The site on this SGNH/GDSL hydrolase family protein from Azospirillum poses a problem of mixed chemistry. Aromatic and aliphatic side chains lie among lysines, carboxylates and exposed loop backbone, so a partner must cover nonpolar surface without stranding polar groups away from water. The partner here is an 81-residue minibinder. Every structure and binding outcome described below is computed, not measured.

Target sequence: MWSGAAAASALCPVPPGADSAAAGLTHSRAALAAGHPLTVVAMGSSSTEGVGATTITATYPAQLDAILEQRHAASAIQVLNKGIGGETAGANLVRFDKDVLAAKPDLVVWQVGTNDSFQKVPLDAFAATLRDGIARIRKTGADVILMNPQSFPGEAKVESYPAYASTVVALGRELDVPVLDRYRIMAWWLESRHFAADQVLSTDGLHLKDLSYRCLAEFVADMIDTPRVVSEKTAAR

Starting binder, the first incumbent: MRPVPSIAAILESDPDVRPGSTFFSKEDDELYYVFGQSEDGARFYLIREDDDTDFDFDNLDEDDADFEYDLETGEAYDLRR

Predicted complex (target, then binder):
Amino acid sequence: MWSGAAAASALCPVPPGADSAAAGLTHSRAALAAGHPLTVVAMGSSSTEGVGATTITATYPAQLDAILEQRHAASAIQVLNKGIGGETAGANLVRFDKDVLAAKPDLVVWQVGTNDSFQKVPLDAFAATLRDGIARIRKTGADVILMNPQSFPGEAKVESYPAYASTVVALGRELDVPVLDRYRIMAWWLESRHFAADQVLSTDGLHLKDLSYRCLAEFVADMIDTPRVVSEKTAAR
Amino acid sequence: MRPVPSIAAILESDPDVRPGSTFFSKEDDELYYVFGQSEDGARFYLIREDDDTDFDFDNLDEDDADFEYDLETGEAYDLRR
């Protein structure tokens, strides 16, 4: 039924004016172009661990591994899932040496902010933690992608929830770190009724499920594969 | 104690639930937090998000629970008076 546009499939639409293109990621892209191995660490919390997925292979890190292997047959791909449900960005940072840096990744995808909002971590402390983690990753020569919180119907129950999503985006712009703005995408899915909530959120009303995890994986893969076109920041948004 | 079937249904279907877990019940229009577990492991203790409550998860104990979930029976109860 649906033929996907260039990077996006009909299955995983994005809002008007959004695209999957990402600047940077030069280390990862060079490795893939040369047919060299690519190691990705997927760091984060429950959305990375895959709460709501029917199987381990339906989590977004596992689906990302499969997509990259299919697109980049010349490269040995490994995506390591280091998500632990319930963790804040600060809790992630405590285990960075063991779970991220020891793996010597080429790329870290860091999903963060949902639990910081639930646990009312001050926004400036949240931002400081992200800066520290990004700096640690970049010191090794690895690329980084940030992924902000999901949108969900109950988010209005959490004071200032959108501010955690926008803080990640603002930091990405400040530090020239690509961000998968899944908050914006998922808010649009629900507001436009492109998806009913139960198509993209599990029965707990908060965590993703197989379809939405597939979409996250496709968006990350497309960010890796689609360099940003010059001068488009002045076009629209 | 009054049963809360909505909590029970969500938690019964979630094999990964543990202290620190969060979920939203569309039926109740409420966000719930699992903040603790009984010493014998048989029960989870929950609170819900509340505009008037400033809570610190690290300082909660079983006396603070609004709800509990019994892992053996699969039933959840409202502990509020």
């Amino acid at each position: 039924m649906w033929s996907g546009a260039a990077a996006a499939s009909a299955l995983c639409p994005v809002p008007p004016g959004a695209d999957s293109a990402a600047a940077g990621l030069t280390h990862s892209r060079a490795a893939l172009a040369a047919g060299h191995p690519l190691t990705v660490v997927a760091m984060g919390s429950s959305s990375t661990e895959g709460v709501g997925a029917t199987t381990i292979t339906a989590t977004y890190p596992a689906q990302l591994d499969a997509i990259l292997e299919q697109r980049h047959a010349a490269s040995a791909i490994q995506v390591l899932n280091k998500g632990i449900g319930g963790e804040t960005a600060g809790a992630n940072l405590v285990r960075f040496d063991k779970d991220v840096l020891a793996a010597k990744p080429d790329l870290v995808v860091w999903q963060v902010g949902t639990n910081d909002s639930f646990q009312k971590v001050p926004l400036d402390a949240f931002a400081a933690t992200l800066r520290d983690g990004i700096a640690r990753i970049r010191k090794t020569g690895a690329d980084v992608i940030l992924m902000n919180p999901q949108s969900f119907p109950g988010e209005a129950k959490v004071e200032s929830y959108p501010a955690y999503a926008s803080t990640v985006v603002a930091l990405g712009r400040e530090l020239d770190v690509p961000v998968l703005d899944r908050y914006r995408i998922m808010a649009w899915w629900l507001e436009s009724r492109h998806f009913a909530a139960d198509q993209v959120l599990s029965t707990d009303g908060l965590h993703l499920k197989d379809l939405s995890y597939r979409c996250l994986a496709e968006f990350v893969a497309d960010m890796i594969d689609t360099p940003r076109v010059v001068s488009e920041k002045t076009a629209a948004r | 104690m009054r049963p809360v079937p909505s909590i029970a249904a969500i938690l019964e279907s979630d094999p990964d639930v543990r202290p620190g877990s969060t979920f939203f019940s569309k039926e109740d229009d409420e966000l719930y937090y699992v903040f603790g577990q009984s010493e014998d492991g048989a029960r989870f203790y929950l609170i819900r998000e509340d505009d008037d409550t400033d809570f610190d998860f690290d300082n909660l104990d079983e006396d603070d629970a609004d709800f509990e979930y019994d892992l053996e029976t699969g039933e959840a109860y409202d502990l509020r008076r």

## Mutant 1: two tyrosines

D29->Y and E49->Y in the binder give a mutant predicted to be on par with the incumbent, which stays. In strand 2, Y29 packs against target K157, where D29 makes a salt bridge and a backbone hydrogen bond. Loop residue 49 trades its salt bridge to target K120 for packing against F118, K120 and V158. Binder D51 and T53 gain hydrogen bonds, while binder Y33 leaves target F118. The gains and losses may simply cancel.

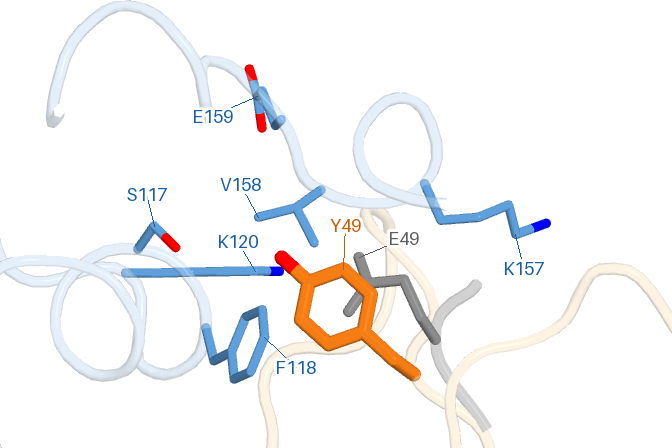
Binder E49->Y, with the old side chain gray, the new one orange, and target residues including F118, K120 and V158 blue. In every panel, a dashed line is a polar contact in that particular model; the discussion ignores those that don't recur across predictions.

## Mutant 2: positions 24 and 29

F24->S with D29->E appears to impair predicted binding. In the incumbent, F24 of strand 1 lies against target F152, P153, G154 and G205, and its backbone hydrogen-bonds to that of D204. The mutant cannot be placed reliably on the target. Loss of the ring is a plausible cause, though the longer acid at 29 may contribute.

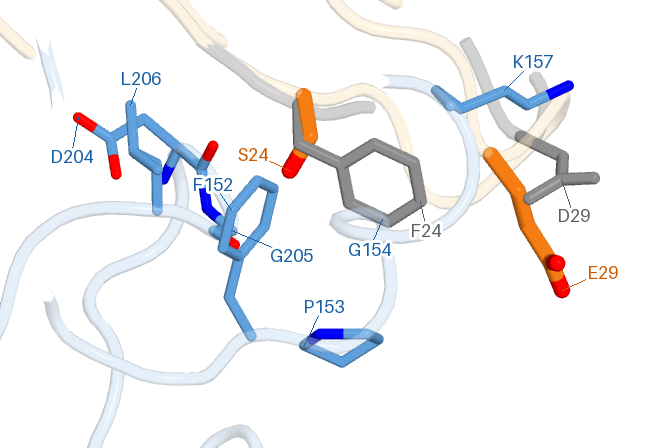
Binder F24->S and D29->E, overlaid on the incumbent's pose near target F152, P153, G154 and K157.

## Mutant 3: positions 10 and 49

For I10->Y with E49->L, predicted affinity goes down. The mutations replace an isoleucine in helix 1 that touches target D204 and the glutamate that pairs with target K120. No dependable binding mode emerges, and the effects of the bulkier ring and the missing charge cannot be separated.

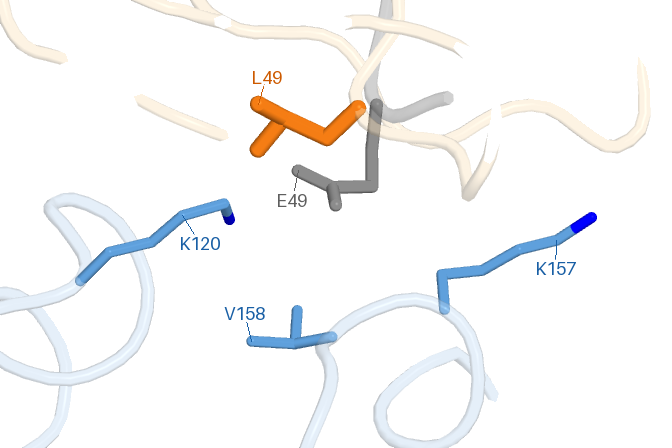
Binder E49->L, overlaid on the incumbent's pose near target K120, K157 and V158.

## Mutant 4: two valines

With T22->V and I47->V, the binder's modelled hold on the target tightens, and both mutations carry forward. In strand 1, V22 meets target F118 and L206 just as threonine does, but offers a methyl in place of a hydroxyl, which probably suits these nonpolar partners. Residue 47, in strand 3, has no persistent target contact in either form, although an indirect contribution remains possible. Binder L31 exchanges target F118 for K157, and binder F57 leaves target Q119.

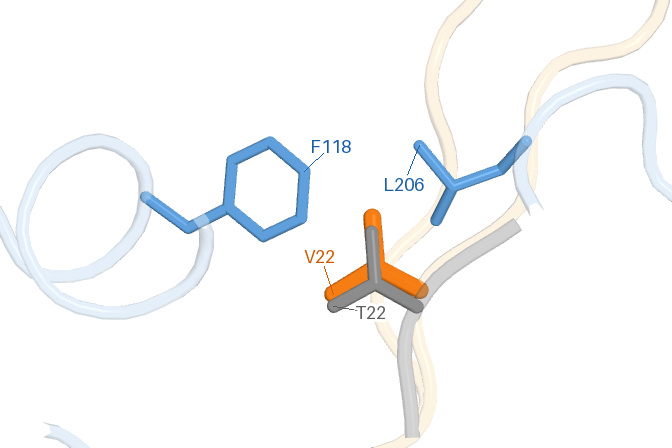
Binder T22->V beside target F118 and L206.

## Mutant 5: arginine at 24

F24->R in the binder is predicted to bind far more poorly than the incumbent. The phenyl ring that covers target F152, P153, G154 and G205 gives way to a flexible cation, and the complex becomes uncertain. This uncharged patch probably offers little compensation for stripping water from arginine.

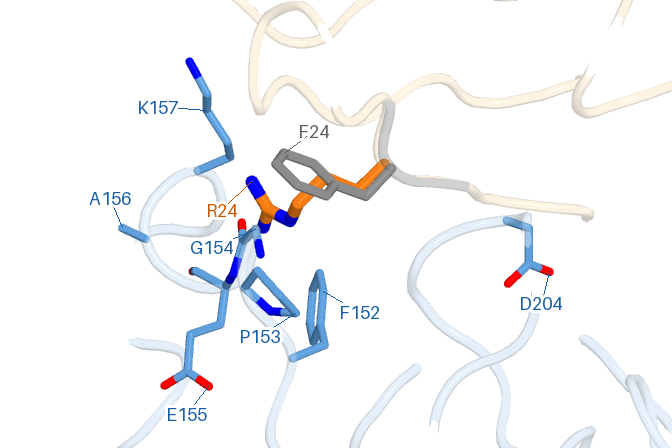
Binder F24->R, overlaid on the incumbent's pose near target F152, P153, G154 and D204.

## Mutant 6: asparagine at 24

F24->N appears to impair predicted binding severely, again leaving no trustworthy placement. Asparagine is neutral, so charge alone cannot explain the sensitivity of this position. All three replacements could in principle keep the backbone hydrogen bond to target D204, which suggests that the broad nonpolar ring is what they lack.

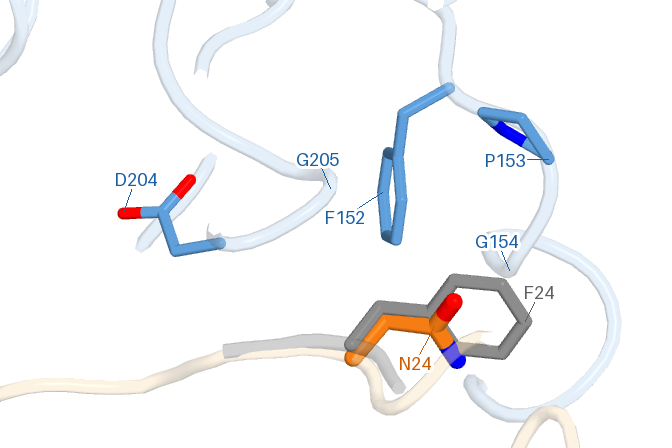
Binder F24->N, overlaid on the incumbent's pose near target F152, P153, G154 and G205.

## Mutant 7: positions 16 and 22

For D16->L with V22->E, computed affinity falls sharply. Loop residue D16 only grazes target V51, whereas V22 rests on target F118 and L206. A carboxylate facing those hydrophobic side chains is the likelier cause, but the mutant has no reliable bound arrangement and neither mutation is tested alone.

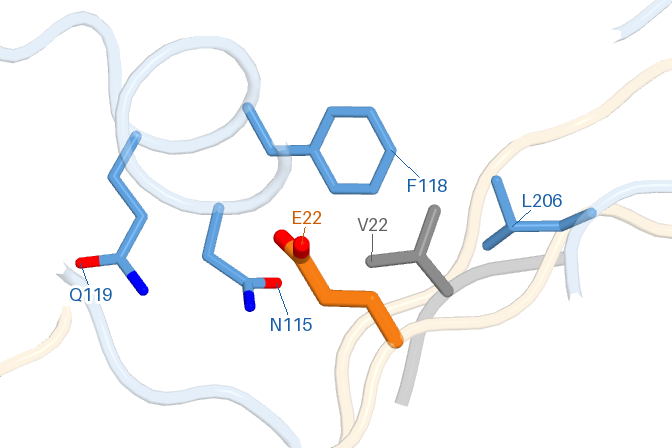
Binder V22->E with target N115, F118, Q119 and L206.

## Mutant 8: arginine at 30

With E30->R, the predicted hold loosens greatly, and the binder's position becomes uncertain. E30, in strand 2, makes only marginal contact with target K157, too little to explain so large a loss. Repulsion between the new arginine and that lysine is one possibility.

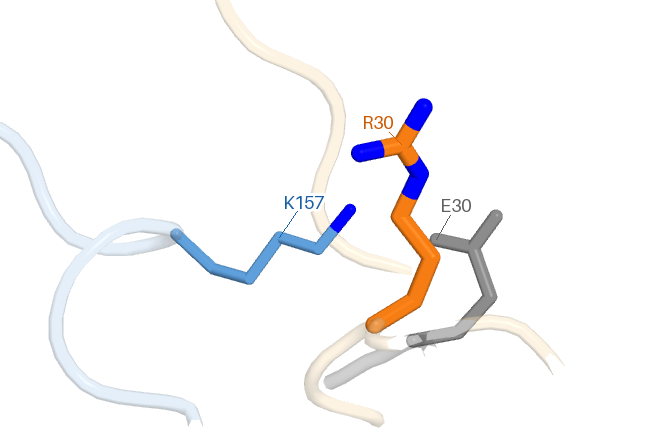
Binder E30->R, overlaid on the incumbent's pose near target K157.

## Mutant 9: isoleucine at 49

E49->I gives a far better predicted binder, which becomes the incumbent. The loop gives up its salt bridge to target K120 and sets I49 against target F118. Binder L31 regains F118, and the backbones of binder D50 and D51 now hydrogen-bond to K120. The gain plausibly comes from covering the ring while the lysine finds other polar partners. Tyrosine and leucine at 49 bring no such gain in mutants 1 and 3, but each differs in shape and comes with a second mutation, in an earlier background.

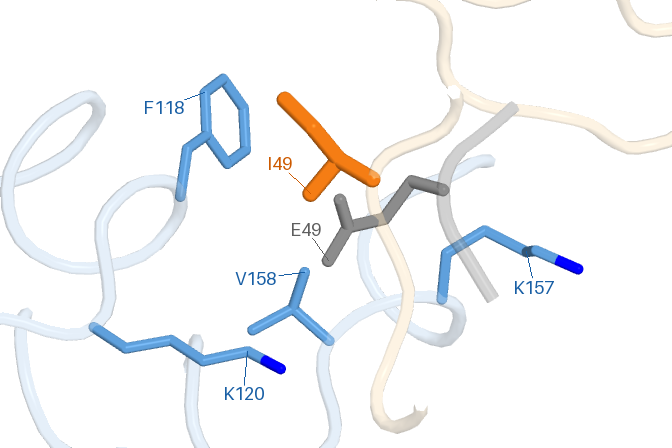
Binder E49->I among target F118, K120, K157 and V158.

## Mutant 10: positions 21 and 22

S21->F with V22->I appears to improve predicted binding, and both mutations join the incumbent. S21 has no steady partner, whereas F21 reaches from strand 1 to target V51, D204 and H207. I22 keeps the contacts with target F118 and L206 using one more carbon, and binder F57 also meets F118. Broader nonpolar coverage is a reasonable explanation, though the share of each mutation is unknown.

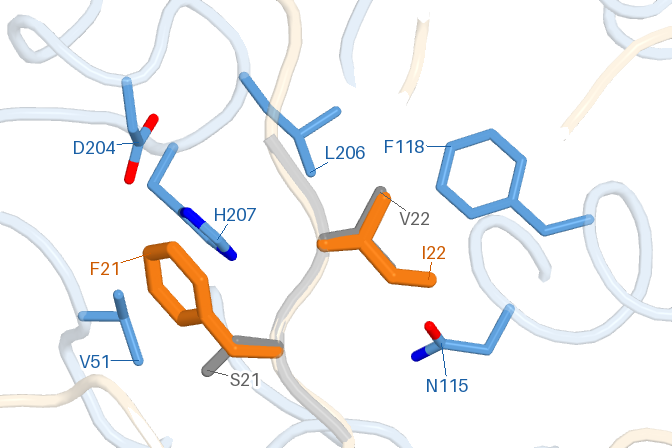
Binder S21->F and V22->I with target V51, F118, D204, L206 and H207.

## Mutant 11: positions 16 and 53

For D16->V with T53->I, expected affinity drops. V16 still brushes target V51 but loses a faint contact with G52, and loop residue 53 keeps its backbone hydrogen bond to target K120. These small differences do not explain the result. The two loops may prefer polar residues for their shape or solvation.

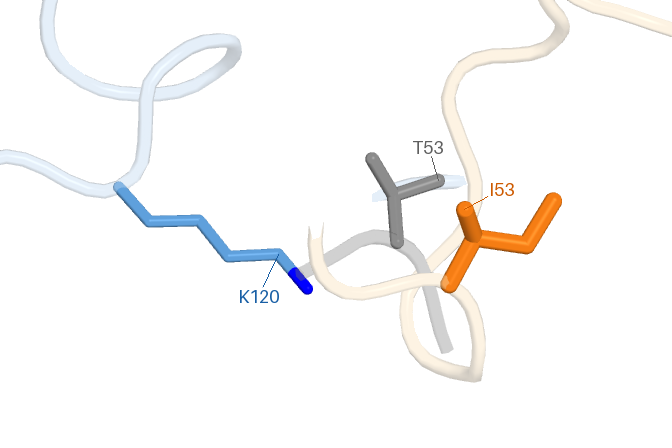
Binder T53->I beside target K120.

## Mutant 12: tryptophan at 51

With D51->W, the modelled hold loosens markedly. Binder D51 hydrogen-bonds to target K120 and to the backbones of K157 and E159, and it nestles against V158 and E159 despite the latter's like charge. Of these contacts, tryptophan keeps only the backbone bond to K157. Binder I49 also loses target F118, and D50 loses K120, although binder D29 gains a salt bridge to K157. The large indole seems to disturb the fit of the whole loop.

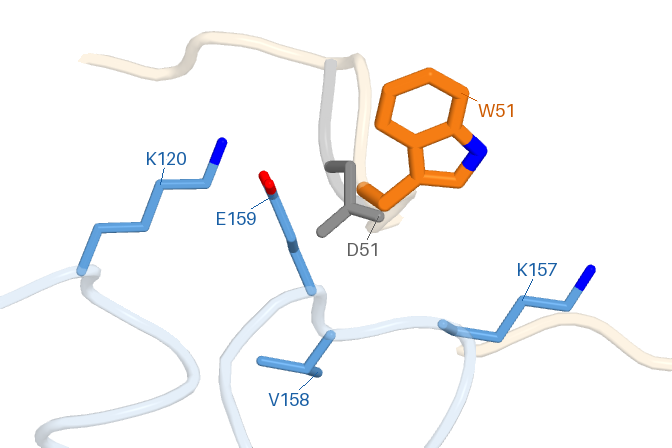
Binder D51->W among target K120, K157, V158 and E159.

## Mutant 13: positions 21 and 23

F21->S and F23->E make a far poorer predicted binder than the incumbent, with no credible docking. Serine removes the ring that meets target V51, D204 and H207, while glutamate puts an acid where F23 leans on D204. Earlier incumbents dock with S21, so repulsion between E23 and target D204 probably adds to the lost packing.

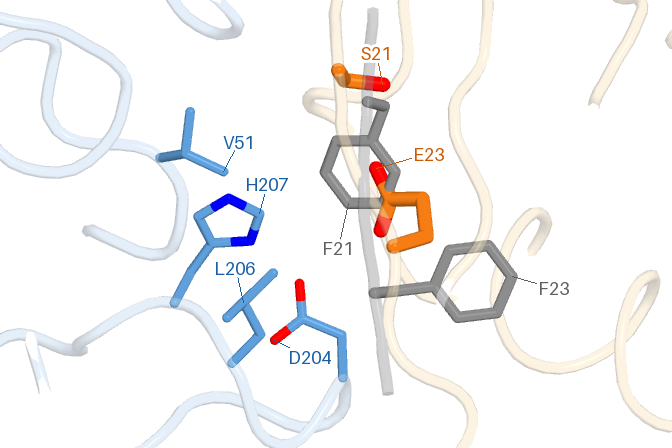
Binder F21->S and F23->E with target V51, D204, L206 and H207.

## Mutant 14: aspartate at 30

E30->D appears to weaken predicted binding. In the present incumbent, E30 forms a salt bridge with target K157. Aspartate preserves it, but binder I49 loses contact with target F118. The shorter acid may keep its ion pair at the cost of a small shift elsewhere.

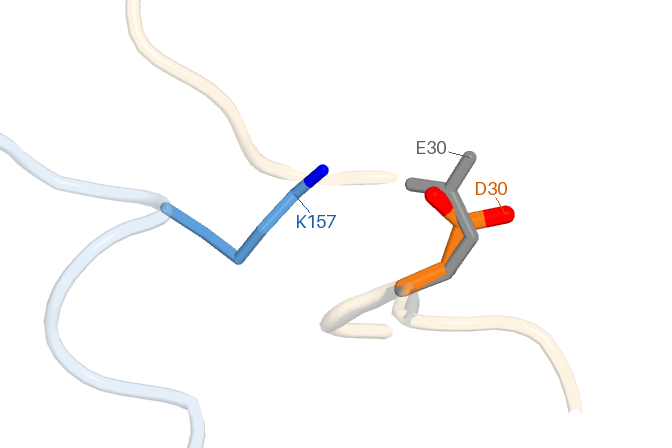
Binder E30->D beside target K157.

## Mutant 15: positions 23 and 31

For F23->L with L31->P, predicted affinity falls steeply, and no reliable complex results. In the incumbent, F23 touches target D204, and L31 spans target F118, F152 and K157. Proline lacks both leucine's reach and a backbone NH, so it may distort strand 2, though the loss of the ring at 23 may also matter.

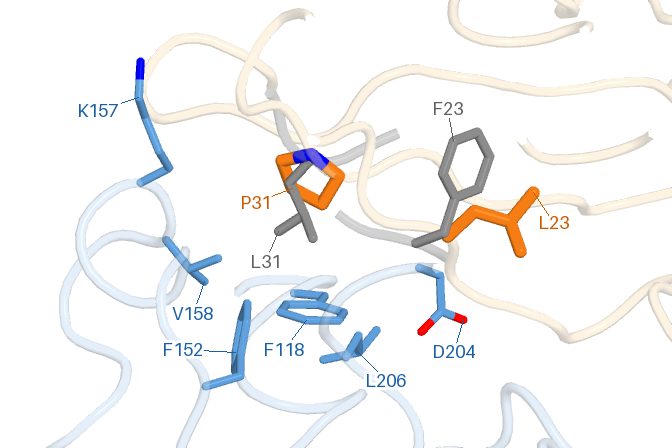
Binder F23->L and L31->P with target F118, F152, K157 and D204.

## What the site asks of a binder

The best design is mutant 10, predicted to bind far better than the start through a confidently modelled interface. It differs from the start by S21->F, T22->I, I47->V and E49->I.

Final sequence: MRPVPSIAAILESDPDVRPGFIFFSKEDDELYYVFGQSEDGARFYLVRIDDDTDFDFDNLDEDDADFEYDLETGEAYDLRR

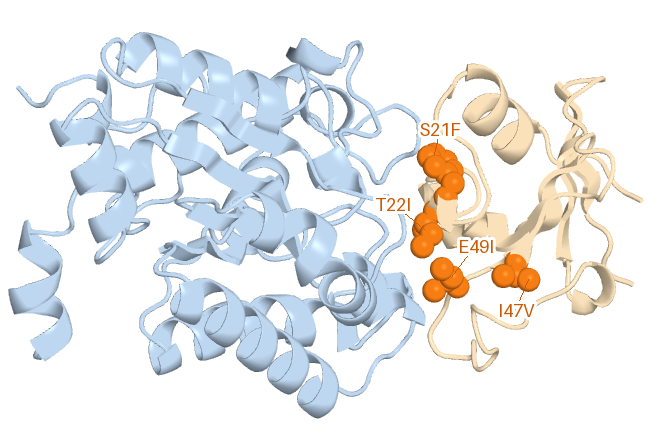
The whole final complex, with the target pale blue, the binder pale orange and the side chains that differ from the start as orange spheres.

The predictions favor a nonpolar run along binder strand 1: aromatic rings at 21 and 23 around target D204, a branched aliphatic residue at 22 against target F118 and L206, and phenylalanine at 24 over target F152 to G154. Binder L31, I49 and F57 complete the cover of F118.

Around this core, they favor glutamate at binder position 30 for target K157, and a loop with aspartate at 51 that hydrogen-bonds to target K120, K157 and E159. They disfavor polar residues at binder position 24, a cation or shorter acid at 30, and tryptophan at 51. On the weaker evidence of paired mutations, they also argue against acids at 22 or 23, proline at 31, and hydrophobic residues at 16 and 53.